Substitutions at the interface of a minibinder and an EndoU domain

The target surface covered by the binder combines a helix bearing both acidic and hydrophobic side chains, the neighboring strands and loops, and an N-terminal segment. It belongs to an EndoU domain-containing protein from Streptomyces, of which the sequence here may be one domain. The binder is a minibinder of 93 residues. All structures and binding effects described here are predicted by computation, not measured.

Target sequence: MRTAASHKRPGQPGKSVFPRGWDTDKILDGVVDVATSPNSVRTQQTGRAGALYTKNGDPSRWKIEGVVDGVNIRVIYEPATDRIVTGFPYGP

Starting binder sequence: DRLEELKERLDEMISYFKEMFDELEELREKDPEEFKRVLEELKEDLEYKRRAFFEGRISPFFEYSEEERELMRKQLKANFLLEELEEFIKENQ

Predicted starting complex, target first:
């Protein structure tokens, strides 16, 4: 099964990897949990504040950051299309 | 009741998408010609399901009840798996 995290290969520059004990289901569940958690920090990355689309017509993207089982996860989410673009571990 | 029915339908859809990946990989190896026919049928089915089930949008303001968040998690998971199947079809056509 493929997940958002499966689009990020281990060992690529600037990329973190999930713990070895996390299978694809665990990764997807963690990413979705962060995306929906009230404790996550949400920052609009593109578009005017509150806008669903940028001036060029692209869906606005939000960065959502949270923690699941001790892992810091960053999710990129597009509310206009209800789409998780990617999710990966981040930080120290 | 209505939220619970939606959760059950989403759970069924999530299971269906996951099983479809396994079945497609097996079919690709065993019967490549049937695999191609099945991919075309799946492409049409996914377009239908996208229209029927995924027209709603998750608000950028994530202030929901615990039950609503559970529904949102399932909807996001199902939507993601649908997109992964669509990408799988593109990669194999």
């Amino acid at each position: 099964m493929r997940t958002a995290a499966s689009h990020k290969r281990p060992g690529q520059p600037g990329k973190s990897v999930f713990p070895r004990g996390w299978d694809t289901d665990k990764i997807l569940d963690g990413v979705v949990d962060v995306a929906t958690s009230p404790n996550s920090v949400r920052t609009q990355q593109t578009g005017r504040a509150g806008a669903l689309y940028t001036k060029n017509g692209d869906p606005s993207r939000w960065k959502i950051e949270g923690v699941v089982d001790g892992v810091n996860i960053r999710v990129i989410y597009e509310p206009a299309t209800d789409r998780i673009v990617t999710g990966f571990p981040y930080g120290p | 009741d209505r939220l619970e029915e939606l959760k059950e339908r989403l759970d069924e859809m999530i299971s269906y998408f996951k099983e479809m990946f396994d079945e497609l990989e097996e079919l690709r190896e065993k019967d490549p010609e049937e695999f191609k026919r099945v991919l075309e049928e799946l492409k049409e089915d996914l377009e239908y399901k996208r229209r029927a089930f995924f027209e709603g949008r998750i608000s950028p303001f994530f202030e929901y009840s615990e039950e609503e968040r559970e529904l949102m998690r399932k909807q996001l998971k199902a939507n993601f798996l649908l997109e992964e199947l669509e990408e799988f079809i593109k990669e194999n056509q």

At the start, binder helix 3 supplies most of the interface, helped by helix 1 and the loop before helix 3. Each trial modifies the best design so far, and only improvements are carried forward.

Trial 1 is F62L+M72F. In the binder loop, Phe62 has no stable partner on the target, while Met72 in helix 3 rests against target Thr36. Per the model, the pair probably leaves recognition intact. Leu62 meets target Arg42 and Trp62, whereas Phe72 only grazes Thr36, so a gain and a loss may cancel. Neither substitution is kept.

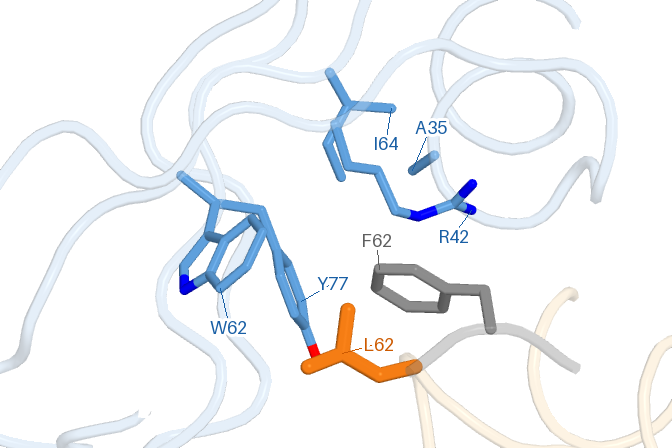
F62L near target Arg42, Trp62 and Tyr77, with the old side chain gray, the new one orange and target residues blue. Each close-up shows one of several predicted models, with close polar atoms joined by dashes; a bond that most other predictions lack is treated as absent in the text.

Trial 2, K18M, replaces a helix 1 lysine that touches target Met1 and forms a salt bridge with target Asp25. In simulations, the variant binds far less favorably than the best design so far. No reliable binding arrangement emerges, perhaps because methionine offers the aspartate neither a charge nor a hydrogen bond donor.

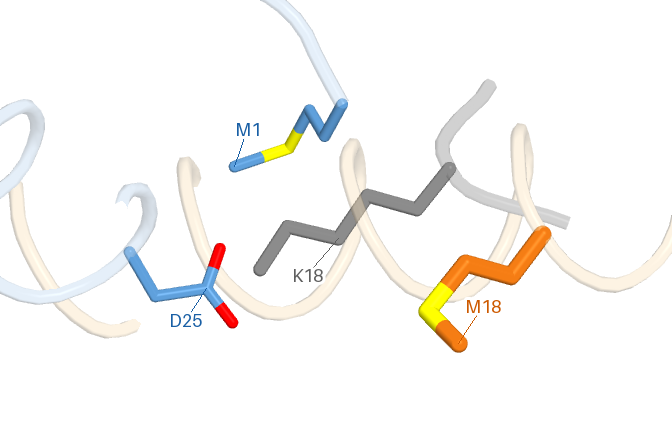
K18M overlaid on the earlier pose, beside target Met1 and Asp25.

Trial 3 is F80Y+E84D in helix 3, where Phe80 contacts target Ala4 and Leu28, and Glu84 hydrogen-bonds to target His7. The binder is predicted to be much looser and cannot be placed with confidence. The added hydroxyl or the shorter acid could be responsible, and this trial cannot separate them.

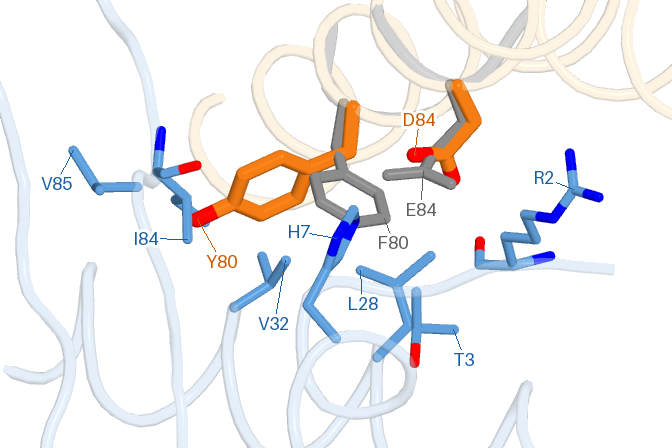
F80Y+E84D overlaid on the earlier pose, near target His7 and Leu28.

Trial 4, E84Q+F88D, changes the same glutamate along with binder Phe88, which brushes target Arg2 from farther along helix 3. Once both are introduced, the modelled interaction weakens sharply, leaving no dependable pose. Moving a negative charge along the helix and removing an aromatic ring may each contribute.

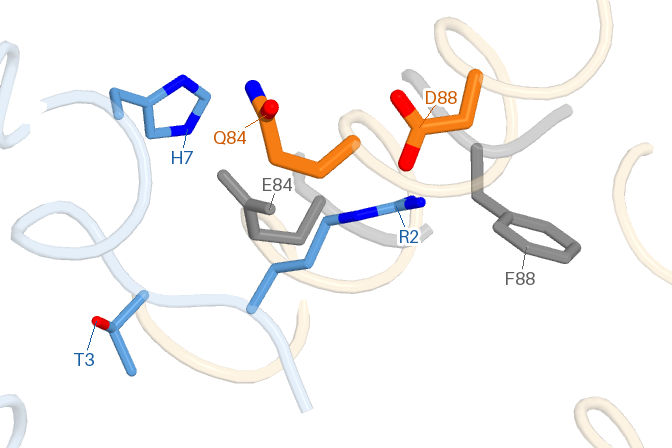
E84Q+F88D overlaid on the earlier pose, near target Arg2, Thr3 and His7.

Trial 5, E84R, reverses the charge of the binder residue bonded to target His7. Predicted binding goes up relative to the best design so far. Arg84 lies against target Thr3, and binder Arg69 gains a hydrogen bond to target Thr36 and contact with Ser37, although binder Met72 and Phe80 lose some packing. The benefit may come from this wider adjustment. E84R is carried forward.

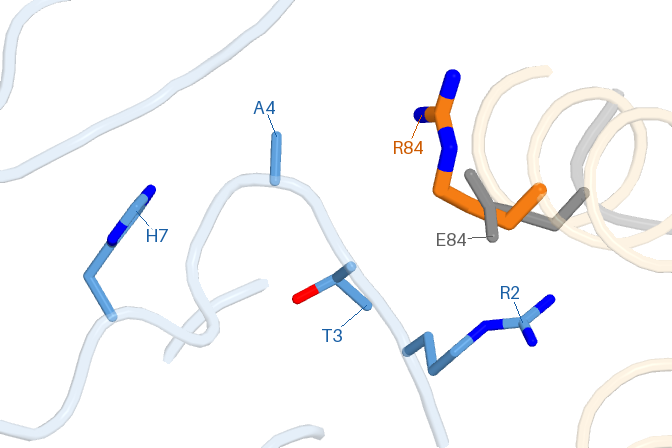
E84R beside target Arg2, Thr3, Ala4 and His7.

Trial 6 is R84F+E91M in helix 3. Arg84 touches target Thr3, and Glu91 forms a salt bridge with target Arg2. The variant is predicted to underperform the best design so far. Phe84 finds target Ala5, but Met91 has no lasting contact, and binder Arg69 loses a hydrogen bond to target Thr36. The lost polar interactions may outweigh the new packing, though neither substitution can be singled out.

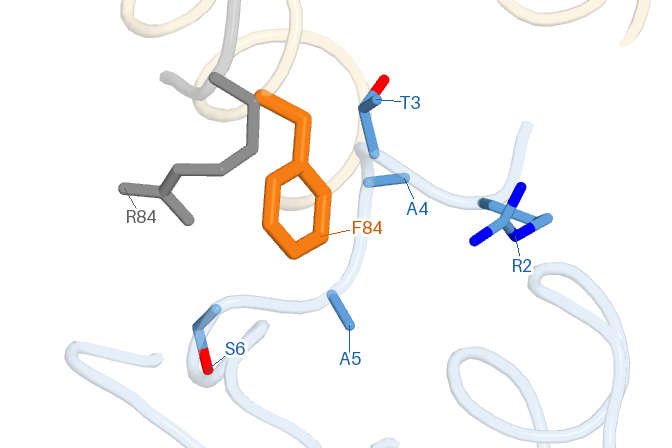
R84F alongside target residues Arg2 through Ser6.

Trial 7, L76H, alters a helix 3 leucine nestled among target Val32, Tyr77, Asp82 and Ile84. Per the model, it probably impairs recognition severely. His76 retains most of those neighbors and even hydrogen-bonds to Asp82, while binder Arg69 loses contacts with target Thr36 and Ser37. A new hydrogen bond may not repay the cost of burying a polar ring in a largely hydrophobic patch.

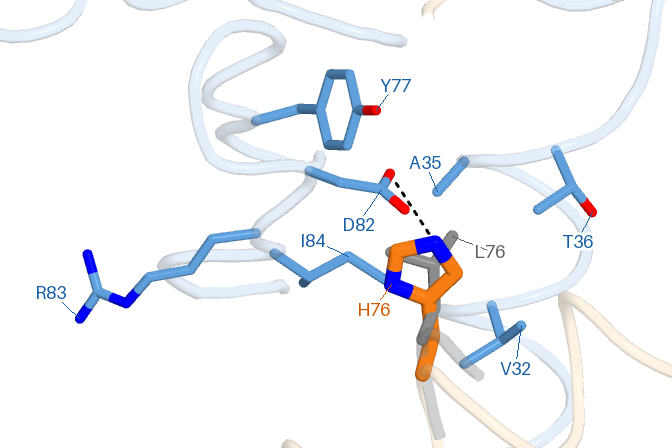
L76H among target Val32, Tyr77, Asp82 and Ile84.

Trial 8, F21W, enlarges a helix 1 ring that leans on target Met1. In simulations, the variant binds about as favorably as the best design so far. Trp21 touches the same methionine, so the extra bulk apparently adds little, and Phe21 stays.

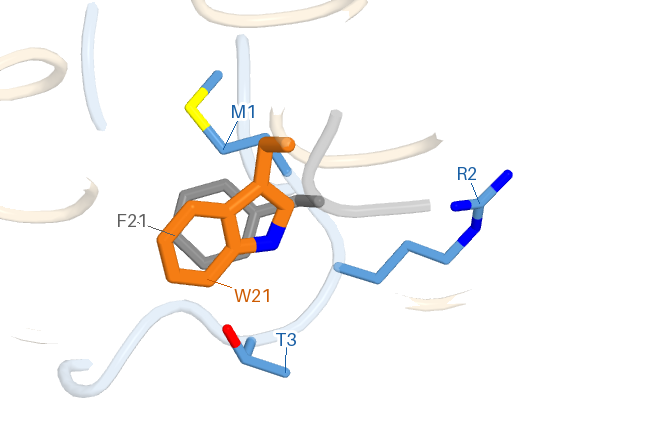
F21W beside target Met1, Arg2 and Thr3.

Trial 9 is R69K+L76Q in helix 3. Arg69 hydrogen-bonds to target Thr36 and lies along Ser37 and Pro38, while Leu76 occupies the patch around target Val32. The binder is expected to be much looser, and its placement is uncertain. Polarity at position 76 may again be costly, but lysine also lacks arginine's broad hydrogen-bonding group.

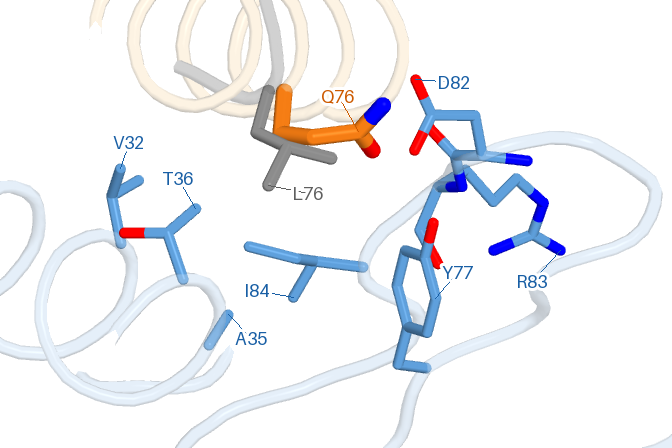
L76Q overlaid on the earlier pose, among target Val32, Tyr77 and Ile84.

Trial 10, R73N, shortens a helix 3 residue that contacts target Val32 and Thr36 and forms a salt bridge with target Asp33. With asparagine in place, the predicted interaction strengthens. Asn73 still touches Val32 and Thr36 and now hydrogen-bonds to the threonine. Binder Arg69 takes over the bridge to Asp33, and binder Lys77 gains one to target Asp25. The compact amide seems to fit while letting a neighbor pair with the acid. R73N joins E84R.

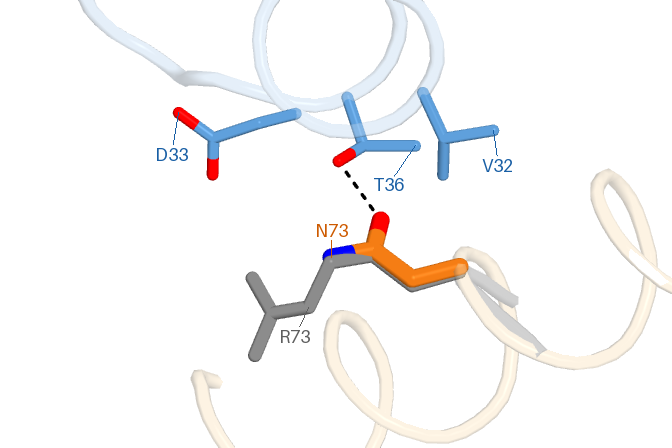
R73N facing target Val32, Asp33 and Thr36.

Trial 11 is R84M, at a helix 3 position that now has no persistent target contact. Computed binding goes down against the best design so far. Met84 reaches target Lys8, and the contacts do not explain the decline.

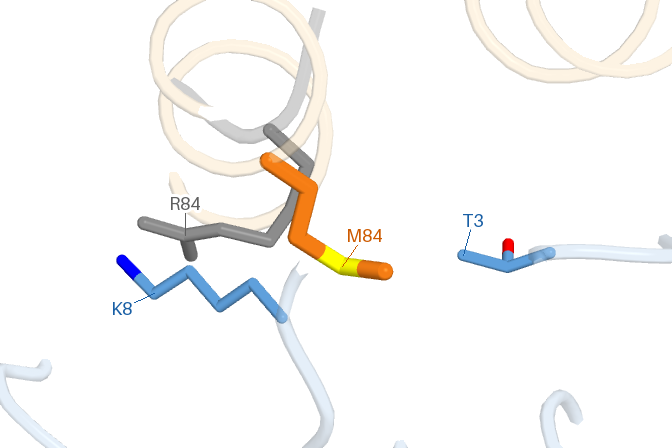
R84M near target Thr3 and Lys8.

Trial 12, F62Q, replaces the binder loop phenylalanine, which has no consistent target partner. In predicted binding, the variant falls far short of the best design so far. Gln62 finds no partner either, while binder Tyr64 loses its hydrogen bond to target Thr36, and binder Arg69 and Lys77 lose their bridges to target Asp33 and Asp25. A hydrophobic residue here may help position the surrounding interface.

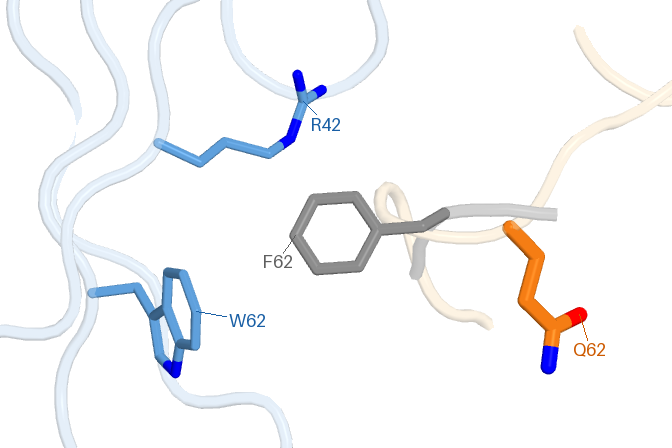
F62Q near target Arg42 and Trp62.

Trial 13 is K18W+R84M. Binder Lys18 touches target Met1 and pairs with Asp25, while binder Arg84 has no regular contact. Per the model, the combination probably enhances recognition greatly. Trp18 lies against target Arg2, Thr24 and Asp25 and hydrogen-bonds to that aspartate. Met84 contacts target Lys8 and Arg9, and its backbone hydrogen-bonds to target Ser6. Binder Glu25 also gains a hydrogen bond to the backbone of target Ala5.

Because R84M alone is unfavorable in the same design, the gain likely depends on K18W, by itself or in cooperation with Met84. Unlike methionine at position 18, tryptophan preserves a donor for target Asp25, and it adds a broad surface. Both substitutions are carried forward.

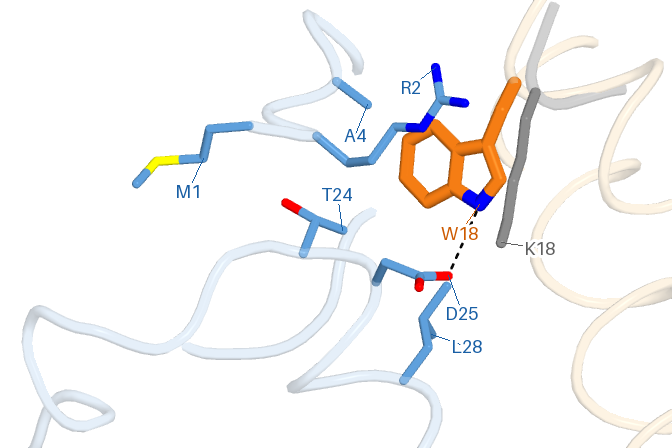
K18W among target Arg2, Thr24, Asp25 and Leu28.

Trial 14, N73L, replaces the helix 3 asparagine that touches target Val32 and hydrogen-bonds to Thr36. In simulations, the variant binds far less favorably than the best design so far, with no trustworthy pose. Leucine is similar in size but cannot make the polar contacts of either asparagine or arginine, which may explain the loss.

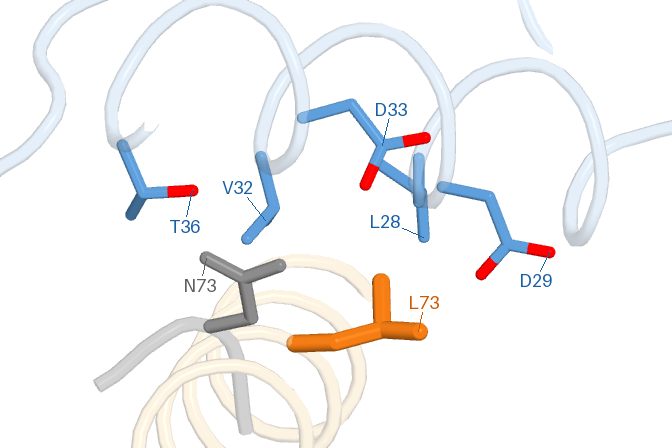
N73L near target Val32, Asp33 and Thr36.

Trial 15, R69L, removes a helix 3 arginine that bridges to target Asp33, hydrogen-bonds to Asp33 and Thr36, and touches Ser37. The binder is predicted to hold much more loosely. Leu69 rests on target Thr36 and Pro38, the binder shifts, and the bond from binder Trp18 to target Asp25 disappears. The arginine's polar network probably helps keep the whole binder aligned.

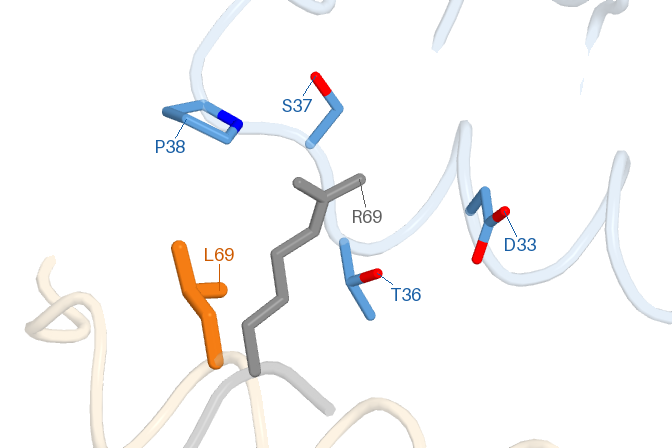
R69L beside target Asp33, Thr36, Ser37 and Pro38.

Trial 16, F80Y, adds a hydroxyl to the helix 3 ring now surrounded by target Lys8, Arg9, Pro10, Leu28 and Ile84. After this substitution, the modelled interaction is about as strong as before. Tyr80 keeps most of the packing and hydrogen-bonds to the backbone of Lys8, but is not adopted. This tolerance casts suspicion on E84D in trial 3, although the surrounding design differs.

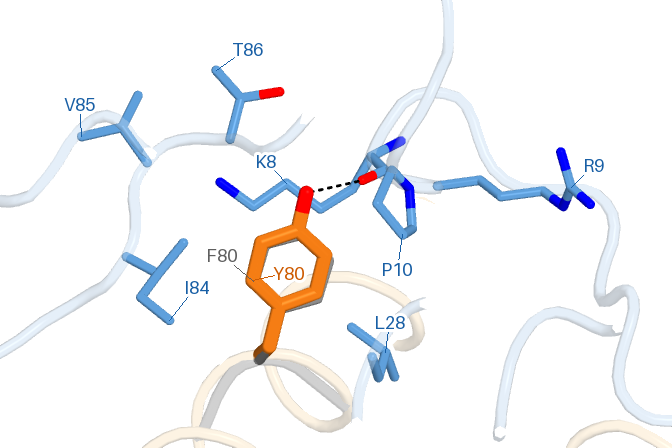
F80Y among target Lys8, Pro10, Leu28 and Ile84.

Trial 17, R28A, trims a helix 1 arginine that only skims target Ala5. Predicted binding is flat relative to the best design so far. Ala28 has no stable contact, and binder Glu25 loses its bond to the Ala5 backbone, suggesting that this edge contributes little. The binder keeps Arg28.

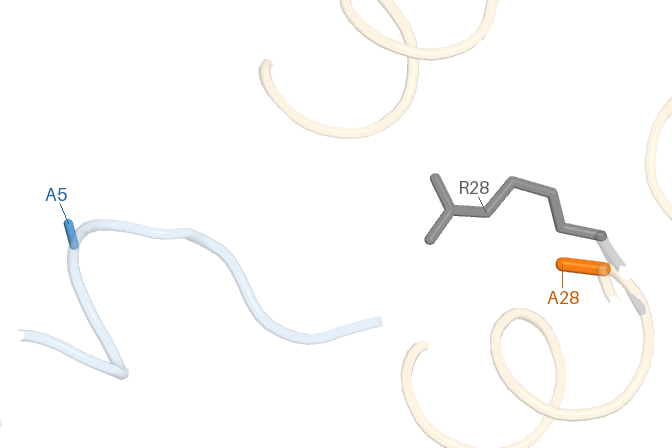
R28A near target Ala5.

Trial 18, R2N, changes the binder's own Arg2, a helix 1 residue without sustained target contact. The variant's computed binding parallels that of the best design so far. Asn2 also makes no contact, presumably because it lies too far from the interface, and it is not retained.

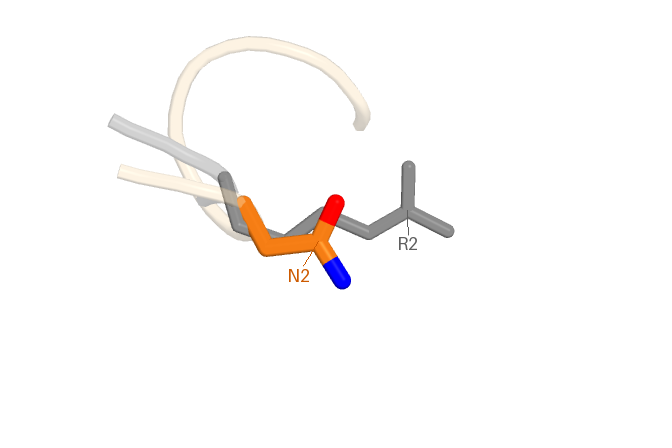
R2N on the binder, with no target residue close enough to draw.

Trial 19, F62D, replaces the loop phenylalanine, which in this design sits against target Arg42, Trp62, Ile64 and Tyr77. Per the model, it probably impairs recognition. Asp62 does not engage the target, and binder Ser59 loses its hydrogen bond to target Tyr77, while binder Pro60 and Phe61 take up some of the packing. A small acid seems poorly suited to this mostly hydrophobic surface, despite the nearby arginine.

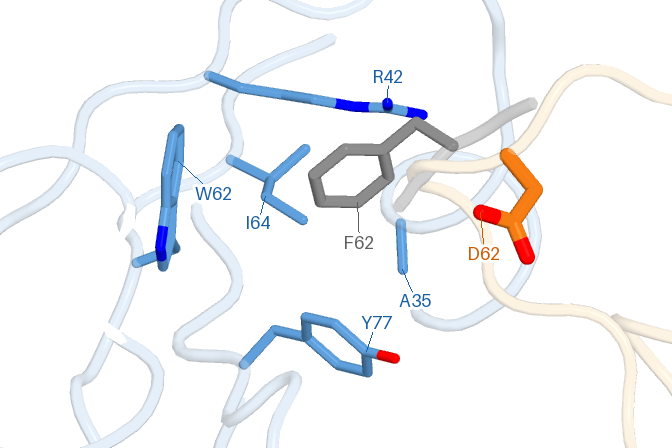
F62D near target Arg42, Trp62, Ile64 and Tyr77.

The best design overall comes from trial 13 and carries K18W+R73N+E84M relative to the start. It is predicted to bind far better than the starting design, with a confidently modelled interface.

Final binder sequence: DRLEELKERLDEMISYFWEMFDELEELREKDPEEFKRVLEELKEDLEYKRRAFFEGRISPFFEYSEEERELMNKQLKANFLLEMLEEFIKENQ

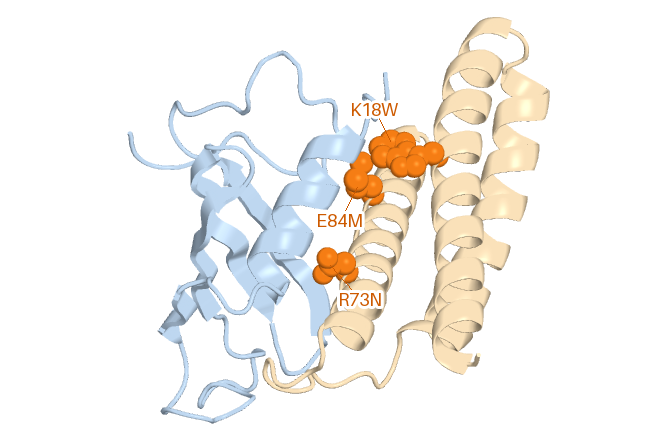
The final complex, with the target pale blue, the binder pale orange and the side chains from K18W+R73N+E84M as orange spheres.

For this target, the predictions favor a binder helix with a hydrophobic center and polar flanks. Binder Leu76, Phe80 and Leu81 cover the patch formed by target Leu28, Val32 and Ile84, with tyrosine tolerated at position 80 in the final design. Beside them, binder Arg69 and Asn73 make polar contacts around target Asp33 and Thr36, binder Lys77 pairs with target Asp25 and Asp29, and binder Glu83 pairs with target Lys8 and Arg83.

Beyond that core, the predictions favor a large side chain at binder position 18 that can donate a hydrogen bond to target Asp25, and a hydrophobic one at position 62. Binder Met84 is supported only in company with Trp18, while the substitutions tried at binder positions 2, 21 and 28 make little difference. The changes they advise against are polar residues at binder positions 62 and 76, and side chains at 18, 69 and 73 that give up polar contact for hydrophobic surface alone.